Student: The target is the tRNA threonylcarbamoyladenosine biosynthesis protein TsaE: MFTVISHSPEETWELAKRLAPMLSRGDVINLCGDLGAGKTVFAKGLADGLGIDEPVTSPTFTIVKEYQGNPPFYHFDVYRLSSPDELEELGADEYFYGDGVTVIEWGDKVEELLPDIRLEIKMIRLVDDDFRRLEVLPYGNEWERKVKEWLVAGS

The starting minibinder is: MKKKIKFGDLSAELEEYSEDNGIDVTITDIEDGEILINAYFYKADKFLIVYEILEDVEYDEELDKLFVQIVKKVEEELEKQ

This is the structural model for those sequences.
């Protein structure tokens, strides 16, 4: 299992941006971790690396926000959902199995609805206020290859 | 180099080889000698990467505090190169 140590929000953002060139249409990334762990900062770095020009903010109240791009970028925050059924009613499958890159904050709350083939990142606050431990969990052979390119093969 | 860090009920051994760009870290429970973490720490560009061999380790407060000390020590040693 790969883990990345981030010392600041800027490092978290840069790490996510470094992943973006490896992303393909239909890729799903699940961001887990407590409030303030850096999930939204990571999502912003992904969006910037994908060339999204507009401000990216967590859709905590609207659940999903779509950003125009090539590929399109889909940003979910499922923190406020009462059950996975609400996500199904929104037609989440059209995003998860669609033509864009999807990033989900708090997706552990709806794990049974997530694609089996995905990247999962668990973000853990360390005792140092700015330090984060990002546990990188690839599901599927293609994600294992992408993670090695991202974290082992160098830039 | 070879370093040992002890914190509460845990012990960590840090080992660097002259031909290697990283540091091997083993964390054990002092009481029973159980290996909790076996990991390789290295730099990819400016990022500190940890490759953990053991997958089912749950971080409690004691392990978390020791881990931060290890991170700081590893970064100190890797910057000397």
């Amino acid at each position: 299992m790969f883990t990345v140590i981030s010392h600041s929000p800027e490092e978290t953002w840069e790490l996510a941006k470094r992943l973006a060139p490896m992303l393909s249409r239909g890729d799903v990334i699940n961001l887990c971790g407590d409030l303030g762990a850096g999930k939204t900062v990571f999502a912003k770095g992904l969006a910037d690396g994908l060339g999204i020009d507009e401000p990216v903010t967590s859709p905590t109240f609207t659940i999903v926000k779509e950003y125009q791009g090539n590929p399109p970028f889909y940003h979910f925050d499922v923190y406020r959902l009462s059950s996975p059924d609400e996500l199904e009613e929104l037609g989440a499958d059209e995003y998860f199995y669609g033509d864009g890159v999807t990033v989900i904050e708090w997706g552990d709350k709806v794990e049974e609805l997530l694609p089996d083939i995905r990247l999962e990142i668990k973000m853990i606050r360390l005792v140092d206020d700015d330090f984060r431990r990002l546990e990188v969990l690839p599901y599927g052979n293609e994600w294992e290859r992408k993670v090695k390119e991202w974290l082992v093969a160098g830039s | 180099m070879k370093k040992k860090i002890k914190f509460g009920d845990l012990s960590a051994e840090l080992e660097e080889y002259s031909e290697d760009n990283g540091i091997d870290v083993t964390i054990t429970d002092i009481e029973d000698g159980e290996i909790l973490i076996n990991a390789y720490f290295y730099k990819a560009d400016k990022f500190l990467i940890v490759y953990e061999i053991l997958e089912d380790v749950e971080y409690d407060e004691e392990l978390d505090k020791l881990f931060v000390q290890i991170v700081k020590k590893v970064e100190e040693e890797l910057e000397k190169q």

All structures and binding effects here are computed with a model rather than measured.

The first variant is V50A+E75Y. The binder's strand residue Val50 forms a backbone hydrogen bond with target Thr3 and rests on Ile5, while its helical Glu75 hydrogen-bonds to target His7. Would this likely compromise the binder's hold?

Tutor: Yes, the predicted hold is far weaker, with no reliable pose. Alanine may leave a gap beside Ile5, or tyrosine may crowd His7, but the effects cannot be separated. The starting design remains the parent.

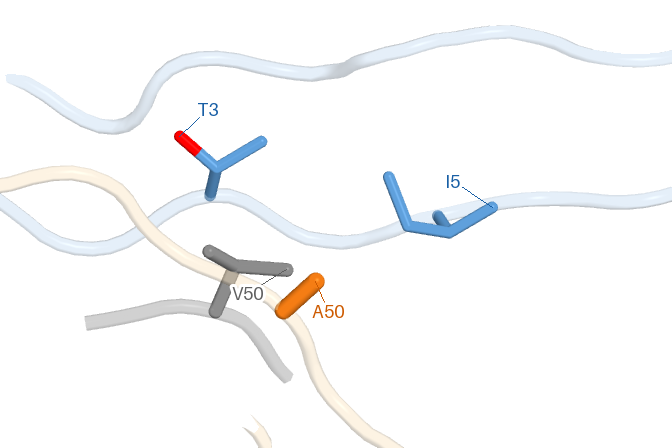
V50A, overlaid on the parent's pose near target Thr3 and Ile5, with the old side chain gray, the new one orange and target residues blue. The close-ups each come from a single predicted structure, whose polar contacts are dashed; the discussion ignores those that don't recur across predictions.

Student: Binder Leu48 pairs its backbone with target Ile5 and packs against it, and the loop residue Tyr59 leans on target Arg133. Is L48M+Y59Q good or bad for binding?

Tutor: Bad, by prediction. Met48 keeps both interactions, but Gln59 only grazes target Arg133 and Glu135. Losing the ring's broad surface may be the cost, though methionine could contribute.

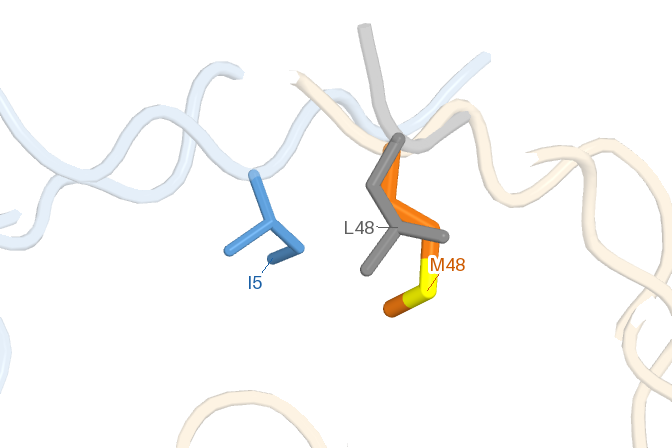
L48M beside target Ile5.

Student: Binder Tyr51 lies against target Met1 and Phe2, and the helical Asp64 brushes target Leu126 and Val127. Which way does binding move with Y51I+D64V?

Tutor: The prediction shows no real change, so the parent stays. Ile51 retains only Phe2, Val64 settles on Leu126, and binder Lys72 loses its salt bridge to target Asp128. Gains and losses may cancel.

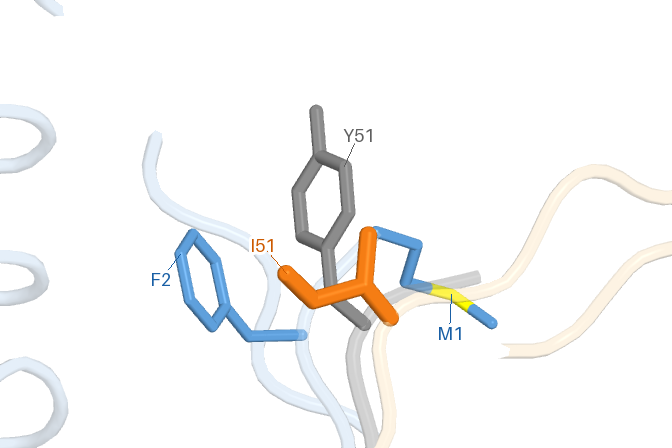
Y51I near target Met1 and Phe2.

Student: The binder's strand residue Phe47 packs against Glu14, Leu15 and Arg18 on a target helix. Would F47Y be preferred over the parent?

Tutor: No, the parent is predicted to bind better. Tyrosine keeps Leu15 and Arg18 but loses Glu14. Its hydroxyl may be awkward to accommodate beside the nonpolar leucine.

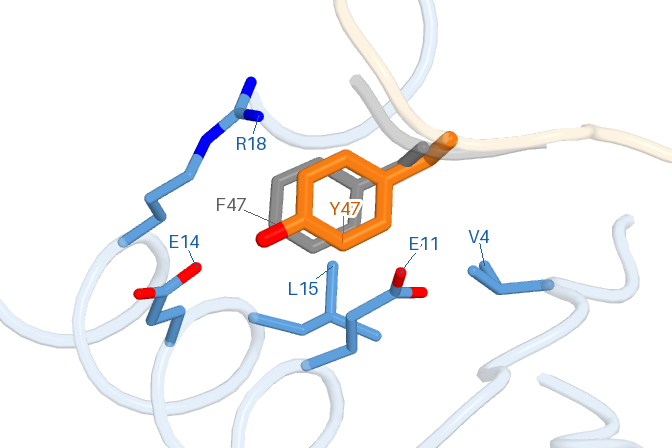
F47Y among target Val4, Glu11, Glu14, Leu15 and Arg18.

Student: Does F47I, replacing that same ring on the target helix, bring stronger binding?

Tutor: No, predicted binding roughly matches the parent's, and Phe47 stays. Isoleucine leaves the helix for Val4 on the target strand. An aromatic ring therefore seems dispensable here.

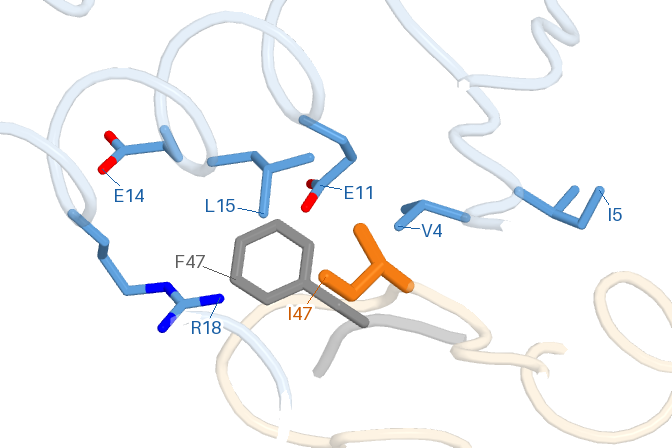
F47I with target Val4, Glu14, Leu15 and Arg18.

Student: Would F47L, again removing the ring from target Glu14, Leu15 and Arg18, likely compromise the hold?

Tutor: Unlikely; the hold is predicted to tighten, and this becomes the parent. Leu47 reaches target Val4, Ser6 and Leu15, while binder Tyr59 gains a hydrogen bond to target Thr3, although contacts with target Met1 disappear. Leucine branches farther from the backbone than isoleucine, which may let it span the target's strand and helix.

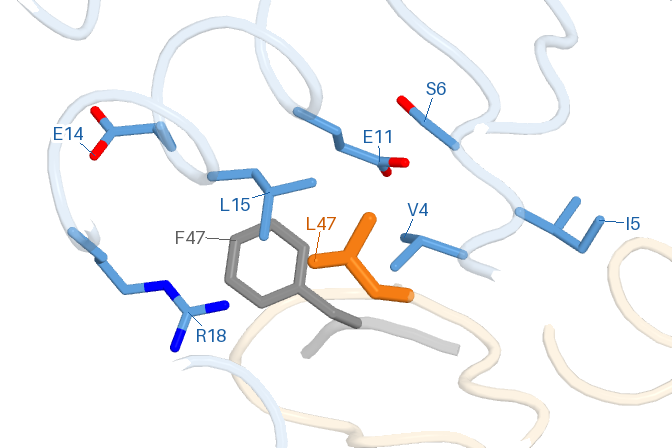
F47L among target Val4, Ser6, Glu14, Leu15 and Arg18.

Student: Binder Asp64 now touches target Leu126 and forms a salt bridge with Arg133. Binder Glu75 hydrogen-bonds to target His7 but sits near the like-charged Glu11. Is D64S+E75K good or bad?

Tutor: Very bad, in the model. Lys75 keeps the His7 bond and pairs with Glu11, while Ser64 offers Arg133 only a hydrogen bond. Losing that salt bridge might outweigh the new one, but neither substitution can be blamed alone.

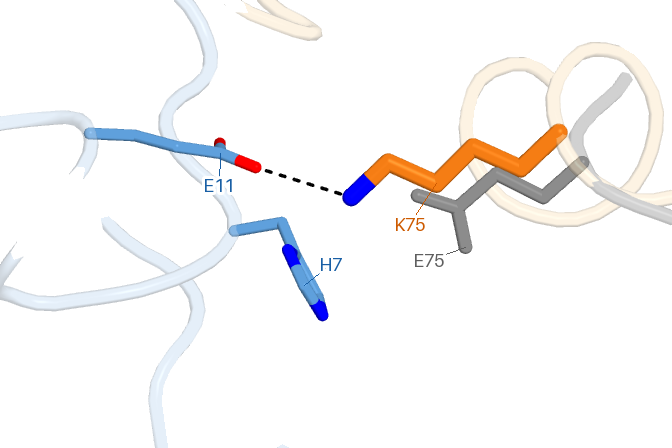
E75K beside target His7 and Glu11.

Student: On the binder helix, Phe67 contacts target Ile5, and Val71 contacts target His7 and Phe131. In which direction does F67W+V71T take binding?

Tutor: Steeply downward, as predicted. Trp67 adds target Leu126 and Thr71 keeps valine's partners, but binder Val68 loses Leu126 and Lys72 loses Phe131. A bulkier ring may displace the helix, or threonine's hydroxyl may suit this greasy patch poorly.

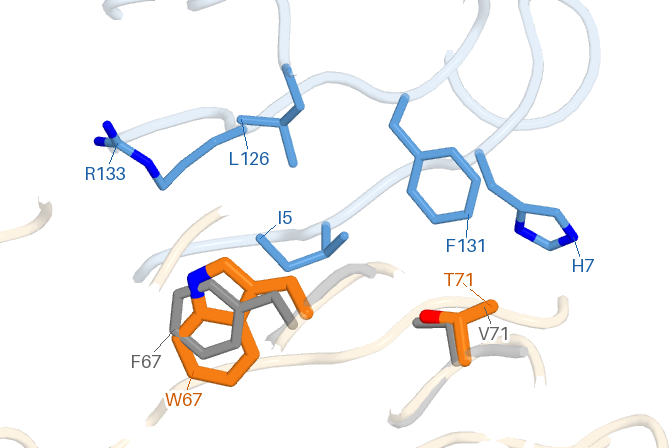
F67W+V71T with target Ile5, His7, Leu126 and Phe131.

Student: The binder's loop residue Asp45 forms a salt bridge with target Arg18, and Glu75 still sits by target His7 and Glu11. Would D45S+E75K be preferred over the parent?

Tutor: Yes, it is predicted to bind better, and both substitutions carry forward. Ser45 only skims target Glu11, Arg18 and Ser155, while binder Tyr42 gains contact with Ser155. Lys75 again bonds to His7 and pairs with Glu11. Replacing repulsion with attraction plausibly helps, but the result with D64S shows that this is no guarantee.

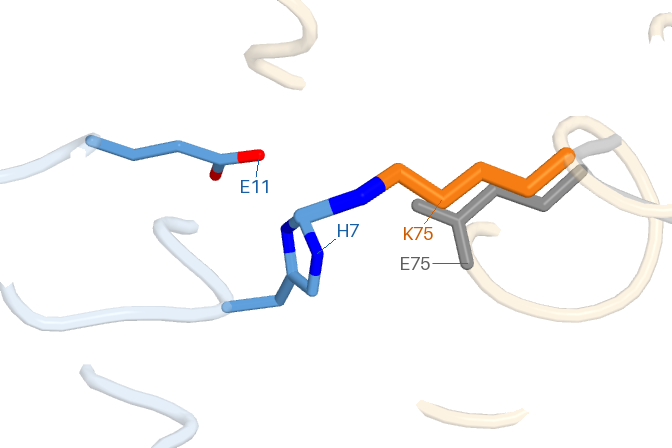
E75K with target His7 and Glu11.

Student: Does S45D, restoring aspartate where serine skims target Glu11, Arg18 and Ser155, strengthen binding?

Tutor: No, predicted binding weakens drastically, and no dependable pose emerges. So serine matters when Lys75 is present, and the earlier loss with D64S+E75K need not have come from Ser64. Aspartate's charge may be unwelcome near target Glu11, despite its former pairing with Arg18.

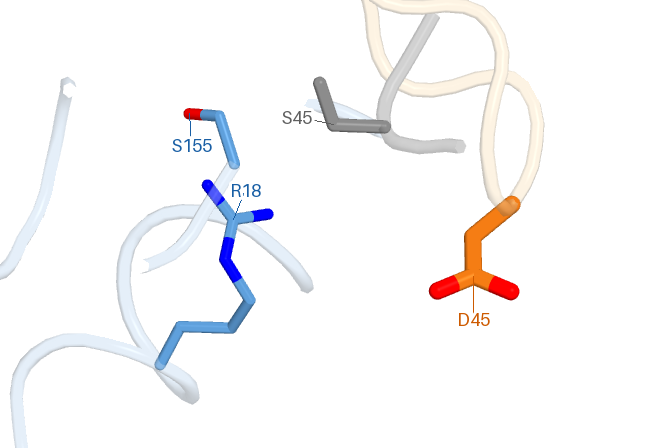
S45D overlaid on the parent's pose near target Arg18 and Ser155.

Student: The neighboring binder residue Lys46 makes only glancing contact with target Glu11. Would K46E likely compromise the hold?

Tutor: Yes, severely; the model finds no convincing pose. Reversing the charge probably sets up repulsion with Glu11, which would explain why so light a contact matters.

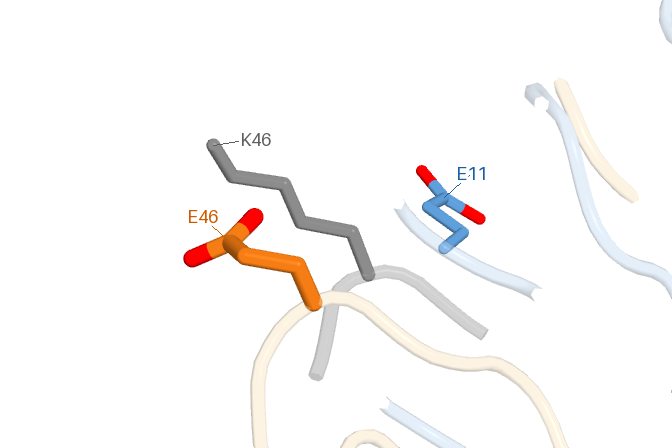
K46E near target Glu11.

Student: Binder Leu47 nestles against target Val4, Ser6 and Leu15. Is L47N good or bad?

Tutor: Bad, with a large predicted loss. Asparagine retains only Val4, and binder Tyr59 loses its hydrogen bond to target Thr3. The size is similar to leucine's, so the polar amide is the likely problem.

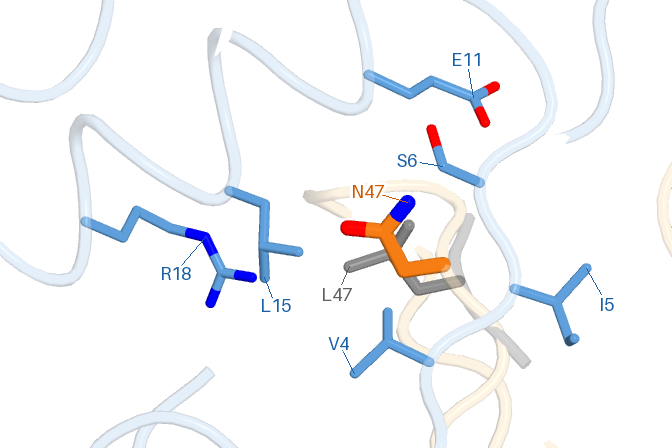
L47N among target Val4, Ser6 and Leu15.

Student: The binder's strand residue Tyr42 rests on target Ser155, and its helical Val68 on target Leu126, Asp128 and Phe131. Which way does Y42M+V68I move binding?

Tutor: Neither way appreciably, the model suggests, so the parent is kept. Ile68 has the same partners as valine, and Met42 just brushes target Leu151 and Gly154. Both positions seem to tolerate these largely nonpolar replacements, unless their effects offset each other.

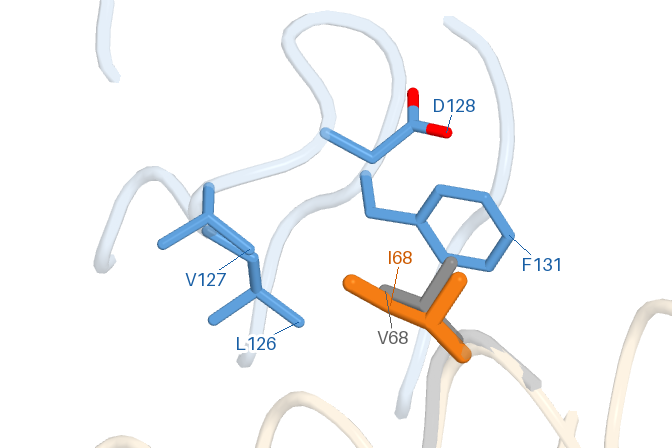
V68I with target Leu126, Val127, Asp128 and Phe131.

Student: On the binder helix, Glu61 hardly reaches target Val127, and Phe67 sits on target Ile5. Would E61I+F67W be preferred?

Tutor: No, the parent has better predicted binding. Ile61 packs against Val127 and Trp67 keeps Ile5, so the contacts do not explain the decline. Both variants containing Trp67 lose ground, which casts suspicion on its bulk without isolating it.

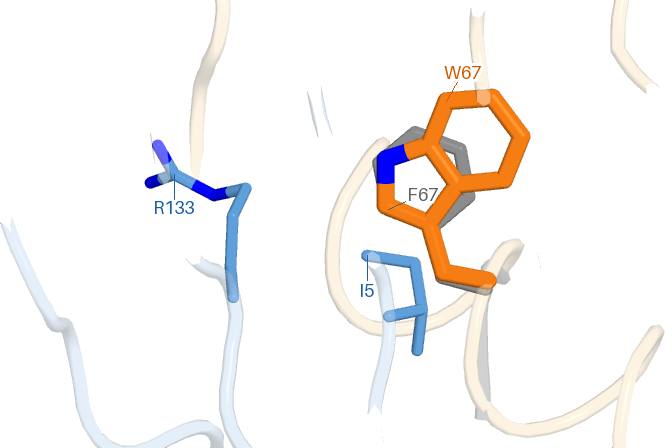
F67W near target Ile5 and Arg133.

Student: Does E61K, reversing the charge at that faint contact with target Val127, give stronger binding?

Tutor: No, binding is expected to stay about level, and Glu61 remains. Lysine finds no lasting partner on the target, so charge probably matters little at this edge.

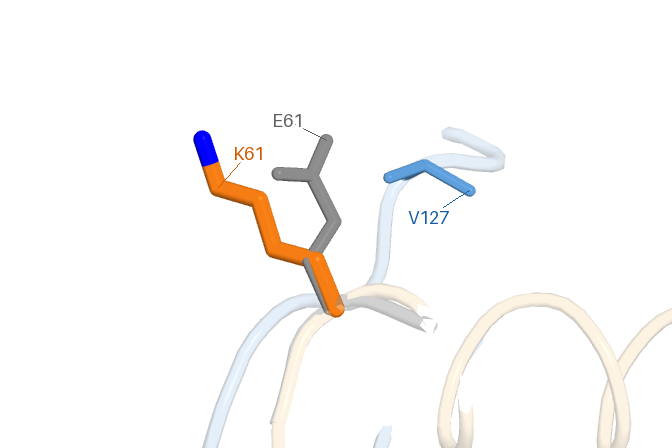
E61K near target Val127.

Student: Binder Leu48 still packs on target Ile5 and shares backbone hydrogen bonding with it. Would L48I likely compromise the hold?

Tutor: Yes, the predicted loss is large, and the pose becomes uncertain. Isoleucine usually suits strands, but branching next to the backbone may disrupt this particular fit. Leucine and methionine, which both preserve the pairing, lack that branch.

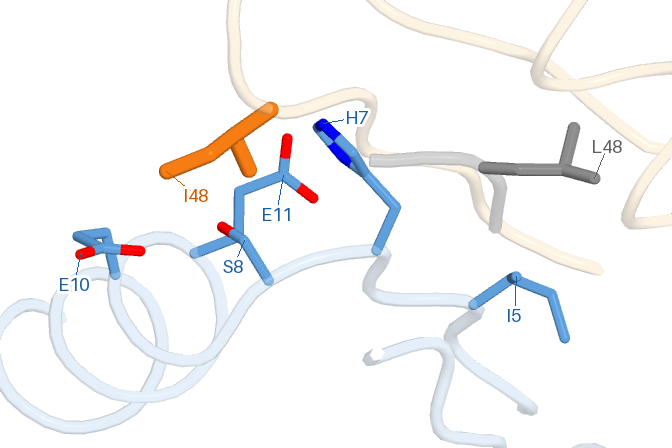
L48I overlaid on the parent's pose near target Ile5, His7 and Glu11.

Student: In the binder helix, Lys65 has no persistent target contact, while Lys72 forms a salt bridge with target Asp128 and lies on Phe131. Is K65N+K72R good or bad?

Tutor: Good, by prediction, and this becomes the parent. Arg72 keeps both interactions, Asn65 has no stable partner, and binder Glu61 now packs on target Val127. Arginine's flat, charged group may suit both a carboxylate and an aromatic ring, though Asn65 could help indirectly.

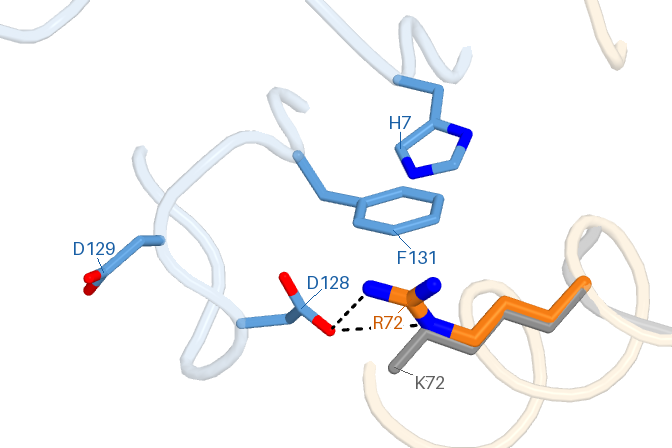
K72R among target His7, Asp128, Asp129 and Phe131.

Student: Binder Tyr40 makes no sustained target contact, and Tyr42, on the same strand, touches target Ser155. In which direction does Y40V+Y42K shift binding?

Tutor: Sharply downward in the prediction, leaving no trustworthy pose. Valine might disturb the binder's own packing, or lysine might fit poorly against the end of the target chain.

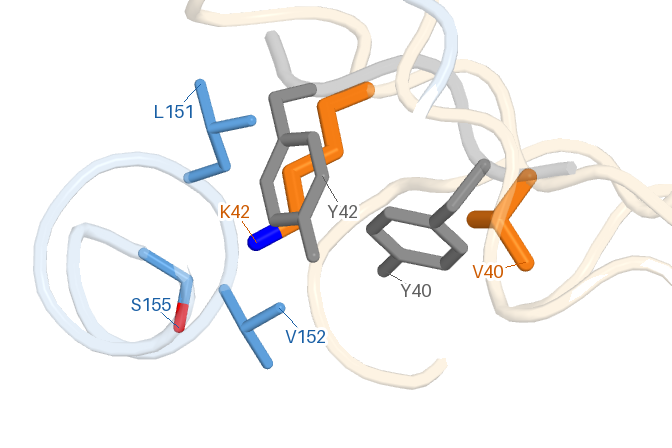
Y40V+Y42K near target Leu151, Val152 and Ser155.

Student: Would Y42K alone, replacing the ring on target Ser155 while keeping Tyr40, be preferred over the parent?

Tutor: No, the parent is predicted to bind far better, and again no pose is well defined. Lys42 is thus enough to cause a large loss. Since methionine was tolerated alongside V68I, the likely trouble is a charge near the nonpolar target residues Leu151 and Val152.

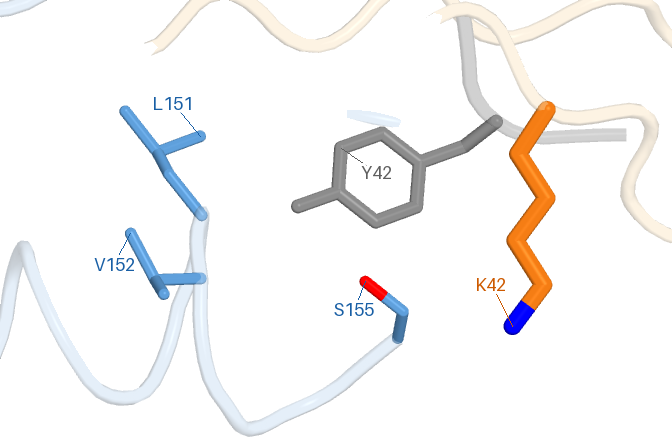
Y42K near target Leu151, Val152 and Ser155.

Student: Which design is best overall?

Tutor: The one carrying D45S+F47L+K65N+E75K+K72R. It has a confidently modelled interface and far better predicted binding than the start: MKKKIKFGDLSAELEEYSEDNGIDVTITDIEDGEILINAYFYKASKLLIVYEILEDVEYDEELDNLFVQIVRKVKEELEKQ

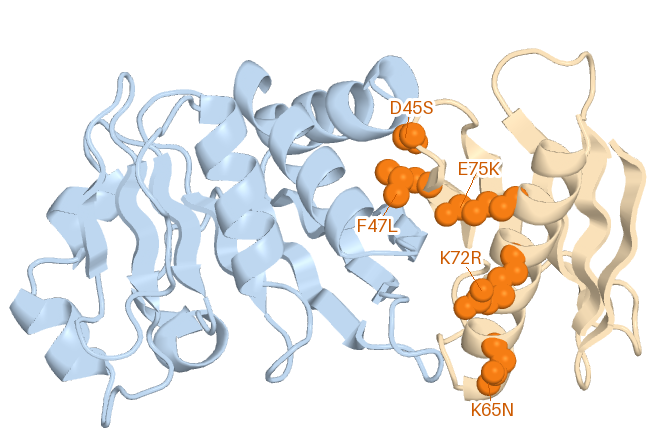
The final complex, with the target pale blue, the binder pale orange and side chains that differ from the start as orange spheres.

Student: What does this target want from a binder?

Tutor: The predictions favor a binder strand that pairs, through Leu48 and Val50, with the backbone of target Ile5 and Thr3. Leucine is the best residue tried at binder position 47, spanning target Val4, Ser6 and Leu15. Nearby, binder Tyr59 bonds to target Thr3 and covers Arg133 and Glu135.

Along the binder helix, they favor nonpolar Phe67, Val68 and Val71 against target Ile5 and Phe131, bordered by complementary charges: binder Asp64 with target Arg133, Arg72 with Asp128, and Lys75 with Glu11. Lys75 is favored only together with Ser45 among the combinations tried, while position 61 accepts either charge.

They argue against acidic residues at binder positions 45 and 46, tyrosine or asparagine at 47, isoleucine at 48, lysine at 42 and, less certainly, tryptophan at 67.